# A nanobody against a bacterial lysozyme

The starting design is a nanobody of 115 residues that lies across a largely helical face of a lysozyme from Gammaproteobacteria. Every structure and outcome here is a computed prediction, and nothing has been measured in an experiment.

Target sequence: MQISEKGLKKLKIYEGCSLTAYLCPARVWTIGYGHTRGVKPGDAITDEQATQFLLEDLAPVYLTIESNVKVPLTQGQFDALCSFIFNCGAGAFVRSTLLKKLNACDYKGAANEFMRWNQAGGRILPGLDARRASERTMFLS

Starting nanobody: QVQLQESGGGLVQAGGSLRLSCAVSGITISGYIMYWYRQAPGKQRELVAIITRGDKALYADSAKGRFTISRDNTKNTVYLQMDNLKPEDTAVYYCNALYLLKSYWGQGTQVTVSS

The predicted pose of the binder on its target:
Amino acid sequence: MQISEKGLKKLKIYEGCSLTAYLCPARVWTIGYGHTRGVKPGDAITDEQATQFLLEDLAPVYLTIESNVKVPLTQGQFDALCSFIFNCGAGAFVRSTLLKKLNACDYKGAANEFMRWNQAGGRILPGLDARRASERTMFLS
Amino acid sequence: QVQLQESGGGLVQAGGSLRLSCAVSGITISGYIMYWYRQAPGKQRELVAIITRGDKALYADSAKGRFTISRDNTKNTVYLQMDNLKPEDTAVYYCNALYLLKSYWGQGTQVTVSS
Repeated sequence: MQISEKGLKKLKIYEGCSLTAYLCPARVWTIGYGHTRGVKPGDAITDEQATQFLLEDLAPVYLTIESNVKVPLTQGQFDALCSFIFNCGAGAFVRSTLLKKLNACDYKGAANEFMRWNQAGGRILPGLDARRASERTMFLS
Repeated sequence: QVQLQESGGGLVQAGGSLRLSCAVSGITISGYIMYWYRQAPGKQRELVAIITRGDKALYADSAKGRFTISRDNTKNTVYLQMDNLKPEDTAVYYCNALYLLKSYWGQGTQVTVSS
């Protein structure tokens, strides 16, 4: 599977985009929708290039899903997992109760697990709540 | 018109090798993310290998260490070298090209691995 147009549009909303290179808080040169490989100070890209980098950066996410999800997925479920893993990381997903419930064919239980991933730095963030709710809705669609 | 034509499939004994080719016309593959998928009878199509525009190759667990994806931009062709083939590798293999949200698929080539 690959992310759908609907899924990609939603992911772009939550990731934000910079068409010029910037130094992220972790001191890594970053461009587009969080792309880091090969980025140098002063780099500039187009919207099309930013989208293509995002699609390339989704390749490891697809393989994480392929390797770890043992049950059938709808397109909406796949898109939601893409957005979740891109944001939270493959390691977090692999260890998650979300994945456990999903592989036990508990799709509703897995959908509800999205809502637990709403914190950064020990604080609940309303932006993460909104994103997790959107991903849950996409997963259940 | 964009066309992706897979070739190089066939019957091979377990432990053998095949090299699949995907000849592409109508687009220049250097700007595309290129994929190999496969579909065994009665199963869903599954991802096998990915090569990015920067030639970073990624593999499904079932393919790691045995399969190699590559591209030749001068021939506008993507390859899948398949070594140490197993009966579970029996499938129709599909090439796929992706740019932005434009996705093009080949017709597939049959690979059959006998025990």

Residues are numbered sequentially along each chain, not by an antibody convention. The binder's CDR2 loop covers the target's helix around Glu56, Ala59 and Leu63. CDR3 reaches the target's Glu48, Gln52 and amino-terminal stretch, while CDR1 and the framework meet its Gln2 and Tyr62.

Each step changes the binder and compares the variant with the reference, the best design up to that point.

## CDR1 and CDR3 around the target's Gln2 and Gln52

Step 1 puts glutamine in place of Tyr35, a CDR1 residue resting against the target's Gln2 and Tyr62. Is this a neutral change as far as binding goes?

Result: No, it is predicted to be detrimental. Glutamine finds no steady partner, and the binder's Tyr37 and Asn96 lose their hydrogen bonds to the target's Gln2. The broad ring probably fills this space in a way a flexible amide cannot.

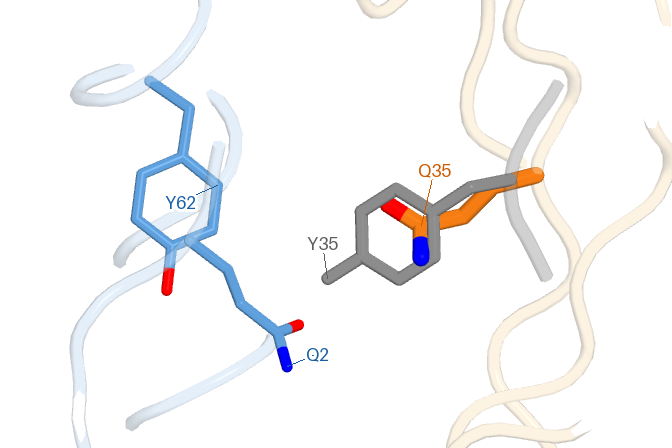
Glutamine in place of Tyr35 near the target's Gln2 and Tyr62, with the old side chain gray, the new one orange and target residues blue. Throughout, dashed lines are the polar contacts of just the one model drawn; the discussion ignores those that don't recur across predictions.

Step 2 tries serine in place of Tyr99, which hydrogen-bonds to the target's Glu48 and leans on its Gln52. Suppose we need a binder at least as good as the reference: does this variant clear that bar?

Result: Yes, it is predicted to match it, though the starting design stays the reference. Serine hydrogen-bonds to the target's Gln52, which may offset the loss of the ring and of a few contacts elsewhere.

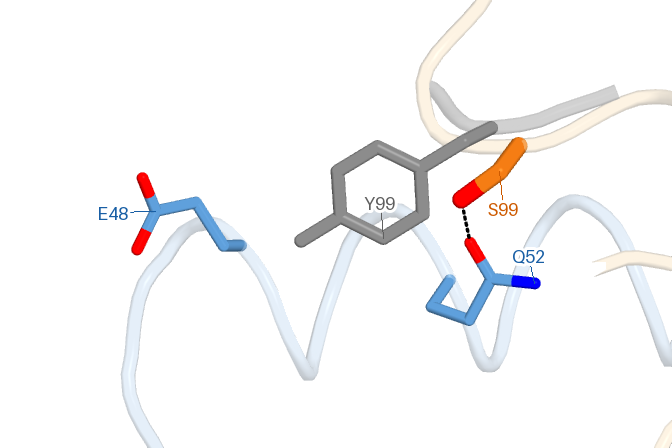
Serine in place of Tyr99, with the target's Glu48 and Gln52.

Step 3 has histidine in place of Asn96, a CDR3 residue hydrogen-bonded to the target's Gln2. Does this strengthen the binder's hold?

Result: No, predicted binding gets weaker. The variant cannot be placed on the target with confidence, so there are no contacts to interpret. The larger ring may be unable to reproduce the amide's bond.

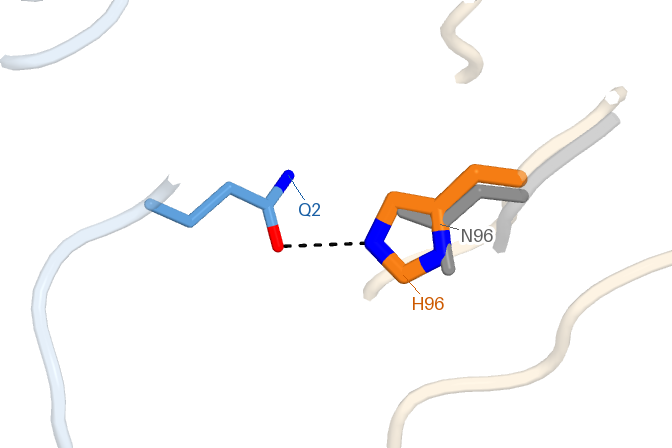
Histidine in place of Asn96, beside the target's Gln2.

## CDR2 along the helix, and the flank of CDR3

Step 4 combines glutamate in place of Gly54, arginine in place of Lys56 and asparagine in place of Ser103. The glycine has no steady contact, the lysine lies against the target's like-charged Arg37, and the serine grazes the target's Gln2. What is the net effect on binding?

Result: A predicted net gain, and this variant becomes the reference. The binder's Asn103 hydrogen-bonds to the target's Gln2, and its Leu47 now reaches the target's Tyr62. Yet the new arginine still meets Arg37, and the new glutamate sits near the target's Glu56, another like charge. With three changes together, none can take the credit.

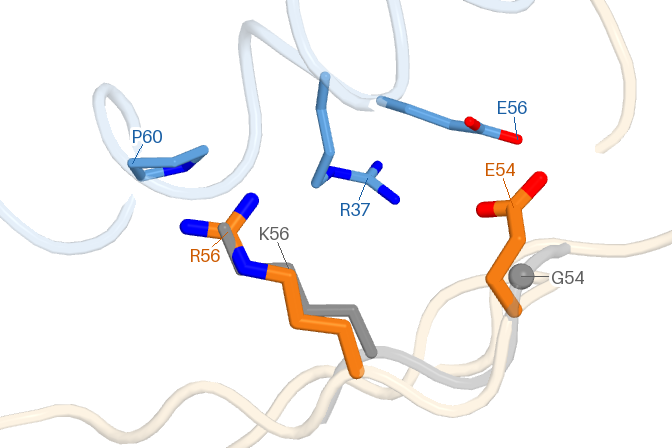
Arginine in place of Lys56 and glutamate in place of Gly54, with the target's Arg37, Glu56 and Pro60.

Step 5 puts serine in place of Leu58, which covers the target's Ala59, Pro60 and Leu63. Does this hurt binding?

Result: Yes, the predicted loss is large. Serine only brushes the target's Leu63. A small polar side chain probably leaves this hydrophobic patch uncovered.

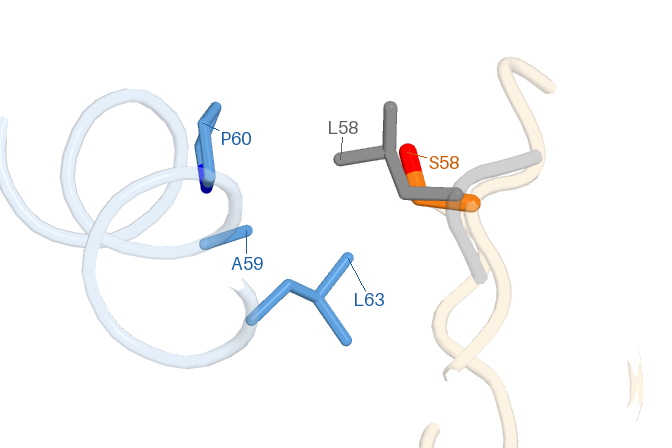
Serine in place of Leu58, facing the target's Ala59, Pro60 and Leu63.

Step 6 tries leucine in place of Tyr99, which in the current reference simply rests on the target's Gln52. Is that an upgrade?

Result: No, a predicted downgrade. Leucine keeps that contact, while the binder's Asp61 loses a backbone hydrogen bond to the target's Ser67. The local contacts explain little, though this polar spot may favor a hydroxyl, which tyrosine and serine both carry.

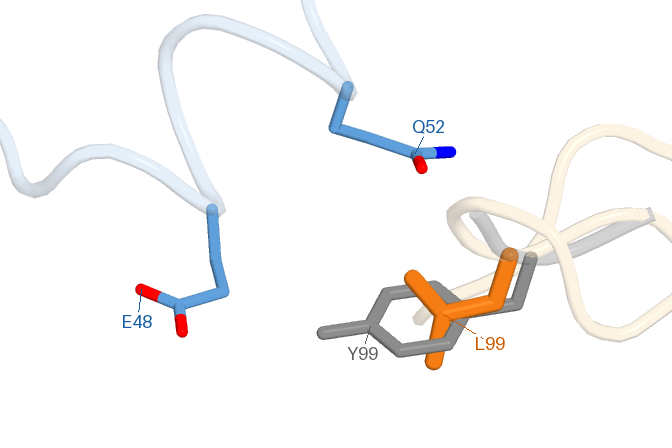
Leucine in place of Tyr99, with the target's Glu48 and Gln52.

Step 7 has glutamate in place of Arg53, which lies along the target's Gln52 and forms a salt bridge with its Glu56. Is this change neutral?

Result: No, it is predicted to be severely detrimental, and no reliable binding position emerges. The likely reason is that an attraction to the target's Glu56 becomes a repulsion.

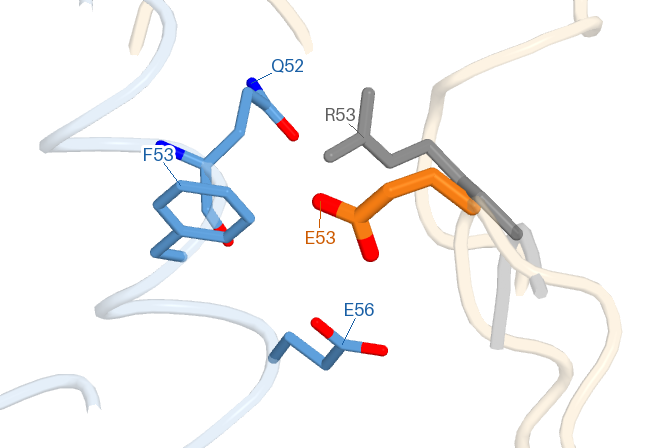
Glutamate in place of Arg53, with the target's Gln52, Phe53 and Glu56.

Step 8 puts glycine in place of Asn103, the CDR3 residue that has hydrogen-bonded to the target's Gln2 since step 4. Is this variant at least as good as the reference?

Result: Yes, the two are predicted to be about equal, and asparagine stays. Glycine makes no lasting contact, so that hydrogen bond appears dispensable and is unlikely to explain the gain in step 4.

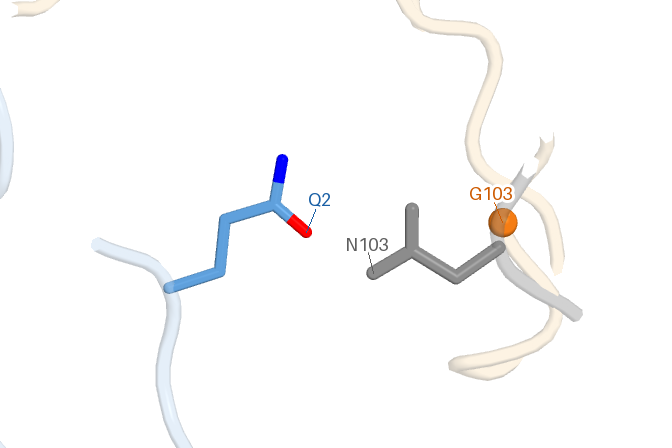
Glycine in place of Asn103, near the target's Gln2.

Step 9 tries tyrosine in place of Leu58, again over the target's Ala59, Pro60 and Leu63. Does it tighten the binder's grip?

Result: No, predicted binding stays roughly where it was, and leucine is kept. Tyrosine covers the same residues. Taken with the serine variant, this suggests that the patch needs hydrophobic bulk but accepts more than one shape.

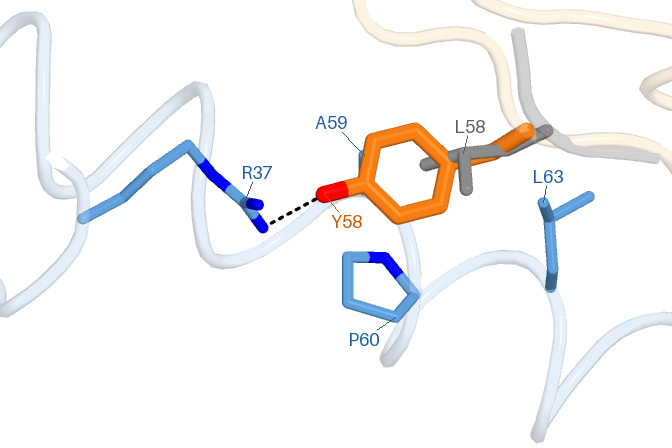
Tyrosine in place of Leu58, with the target's Arg37, Ala59, Pro60 and Leu63.

Step 10 has glutamate in place of the binder's Arg56, which sits against the target's positively charged Arg37. What does this do to binding overall?

Result: No net effect is predicted, so arginine remains. Glutamate does form a salt bridge with the target's Arg37. The pair may be exposed enough for water to screen attraction and repulsion alike.

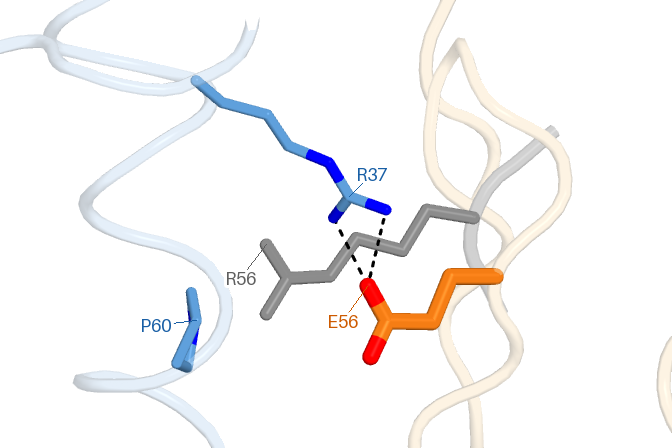
Glutamate in place of Arg56, with the target's Arg37 and Pro60.

## CDR1 and its neighbors

Step 11 brings histidine in place of Ile33, serine in place of Tyr35 and threonine in place of Tyr59. The isoleucine contacts the target's Leu55 and Glu56, Tyr35 meets the target's Tyr62, and Tyr59 skims the target's Leu63. Does the combination harm binding?

Result: Yes, predicted binding falls sharply, and the model cannot settle on a complex. Losing the ring at position 35 fits step 1, but the three changes cannot be separated.

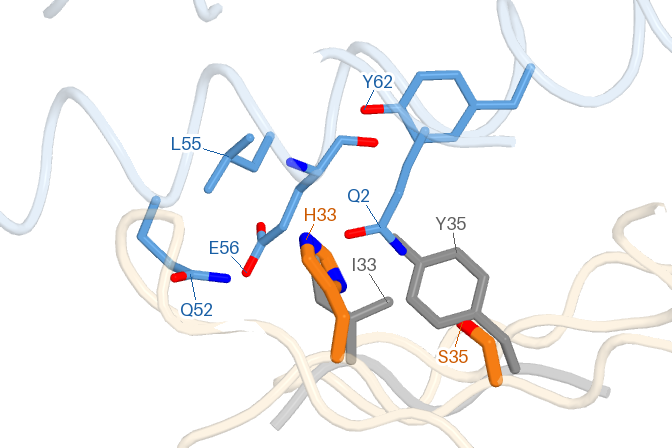
Histidine in place of Ile33 and serine in place of Tyr35, with the target's Gln2, Gln52, Leu55, Glu56 and Tyr62.

Step 12 brings tryptophan in place of Tyr35, valine in place of Asn96 and threonine in place of Leu100. On the target, the tyrosine touches Tyr62 and the asparagine bonds to Gln2. The leucine lies across the target's Glu48, Thr51 and Gln52, with a backbone hydrogen bond to the last. Is this an upgrade?

Result: No, a steep predicted downgrade. Tryptophan reaches the target's Gln2 and Tyr62, but valine has no steady contact and threonine keeps only the backbone bond. The binder's Tyr37 also loses its bond to Gln2. These losses probably add up, though no single change can be blamed.

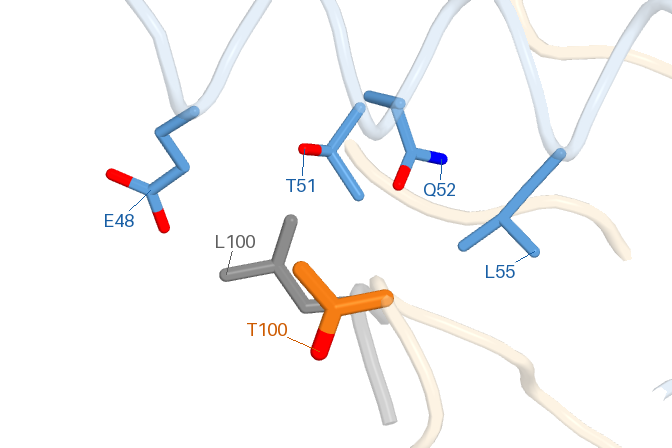
Threonine in place of Leu100, with the target's Glu48, Thr51, Gln52 and Leu55.

Step 13 puts glutamine in place of Asn103, which hydrogen-bonds to the target's Gln2. Is the extra length neutral for binding?

Result: No, it is predicted to be detrimental. The new side chain hardly meets the target's Gln2. Since glycine is tolerated, the missing bond cannot be the whole explanation, and the longer chain may simply fit poorly.

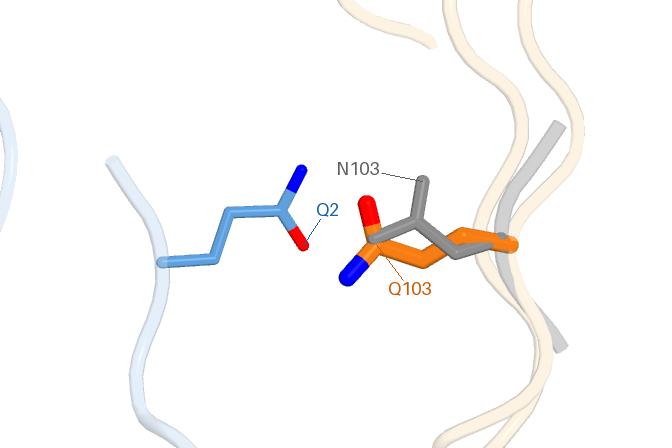
Glutamine in place of Asn103, beside the target's Gln2.

## The three loops along the target's helices

Step 14 tries isoleucine in place of the binder's Thr52, a CDR2 residue with no steady target contact in the reference. Does this variant at least equal the reference?

Result: Yes, it is predicted to surpass it by a wide margin, and it becomes the reference. Isoleucine settles against the target's Glu56, and the binder's neighboring Arg53 gains contact with the target's Phe53. Glutamate has a nonpolar stem below its charge, and isoleucine probably covers that stem while steadying the arginine.

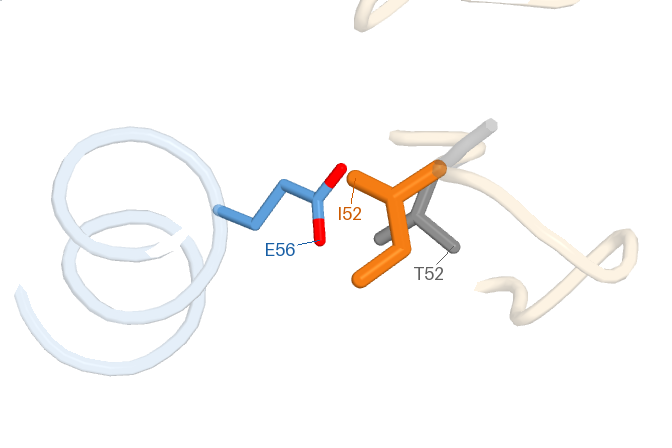
Isoleucine in place of Thr52, next to the target's Glu56.

Step 15 returns to serine in place of Tyr99, which still leans on the target's Gln52. Does it strengthen binding in this reference?

Result: No, predicted binding weakens. As in step 2, serine bonds to the target's Gln52 and the binder's Leu98 loses touch with the target's Leu55. The contacts do not explain the different outcome. A change tolerated in one design can evidently cost something in another, and a hydroxyl alone is not always enough here.

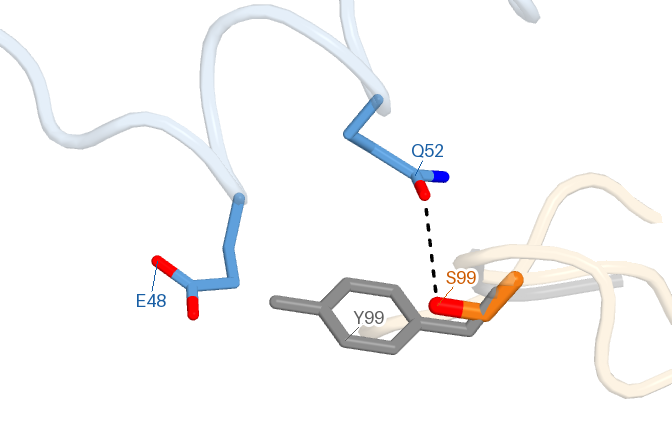
Serine in place of Tyr99 in the Ile52 design, with the target's Glu48 and Gln52.

Step 16 has glutamate in place of Leu101, a CDR3 residue touching the target's Glu5. What is the net effect?

Result: Essentially none is predicted, and leucine stays. The new glutamate holds no steady contact, which suggests that this position contributes little and lets a charge turn toward water.

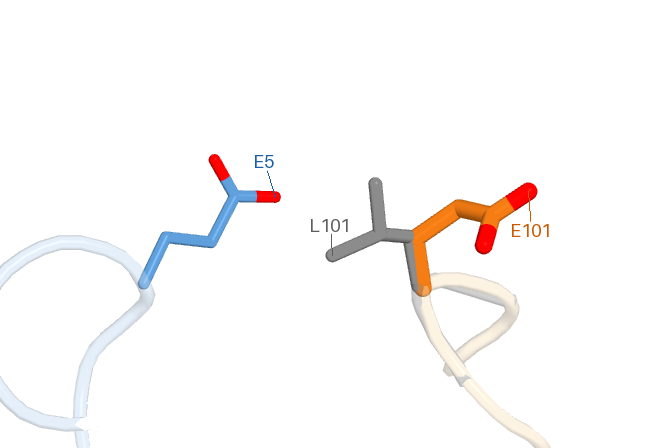
Glutamate in place of Leu101, near the target's Glu5.

Step 17 puts phenylalanine in place of Tyr35, which in this reference contacts the target's Gln2 and Tyr62. Does removing the hydroxyl hurt binding?

Result: No, it is predicted to help, and the variant becomes the reference. Phenylalanine keeps the same partners, so the contacts alone do not explain the gain. Perhaps the ring does the useful work, while the hydroxyl is costly to bury.

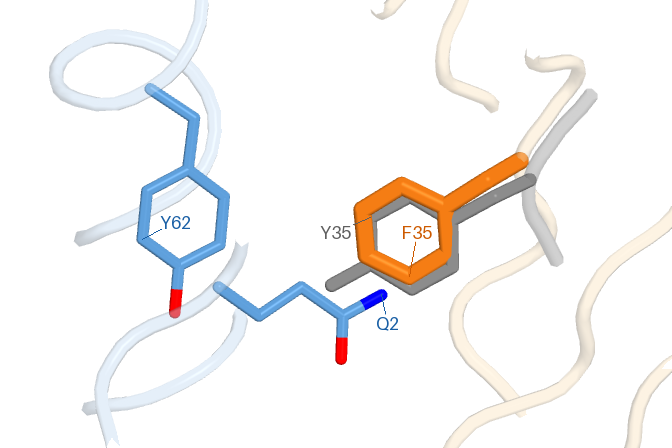
Phenylalanine in place of Tyr35, with the target's Gln2 and Tyr62.

## What this target wants from a binder

The best design overall carries Phe35, Ile52, Glu54, Arg56 and Asn103. It is predicted to bind far better than the start, with a confidently modelled interface.

Final nanobody: QVQLQESGGGLVQAGGSLRLSCAVSGITISGYIMFWYRQAPGKQRELVAIIIREDRALYADSAKGRFTISRDNTKNTVYLQMDNLKPEDTAVYYCNALYLLKNYWGQGTQVTVSS

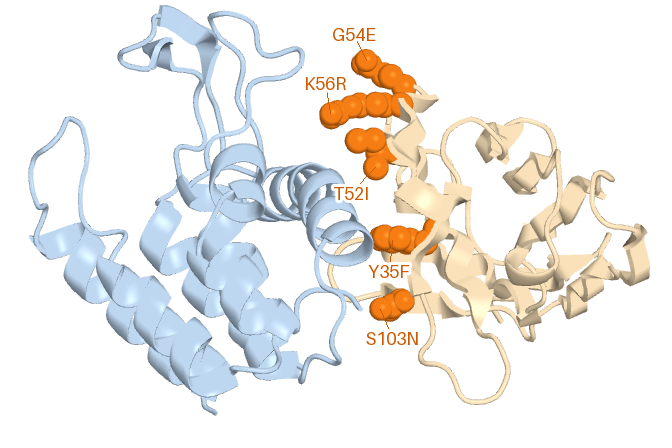
The whole final complex, with the target pale blue, the binder pale orange and the side chains that differ from the start as orange spheres.

The predictions favor a binder anchored through CDR2. They favor isoleucine at position 52 and arginine at 53, both meeting the target's Glu56, and a bulky leucine or tyrosine at 58 over the target's Ala59, Pro60 and Leu63.

Around the target's Gln2, they favor an aromatic ring at binder position 35, with phenylalanine ahead of tyrosine, and asparagine at 96. Against the target's Gln52, tyrosine is the most dependable choice at 99. The binder's Ile33 and Leu100 also sit in the interface, but are only changed in combinations, so the case for keeping them is less certain.

The predictions argue against a negative charge at binder position 53, a small polar residue at 58, glutamine at 35 or 103, histidine at 96 and leucine at 99. Positions 56 and 101 tolerate glutamate, and 103 tolerates glycine. On this surface, a new salt bridge or hydrogen bond does not guarantee better predicted binding, and the clearest single gains come from well-placed nonpolar side chains.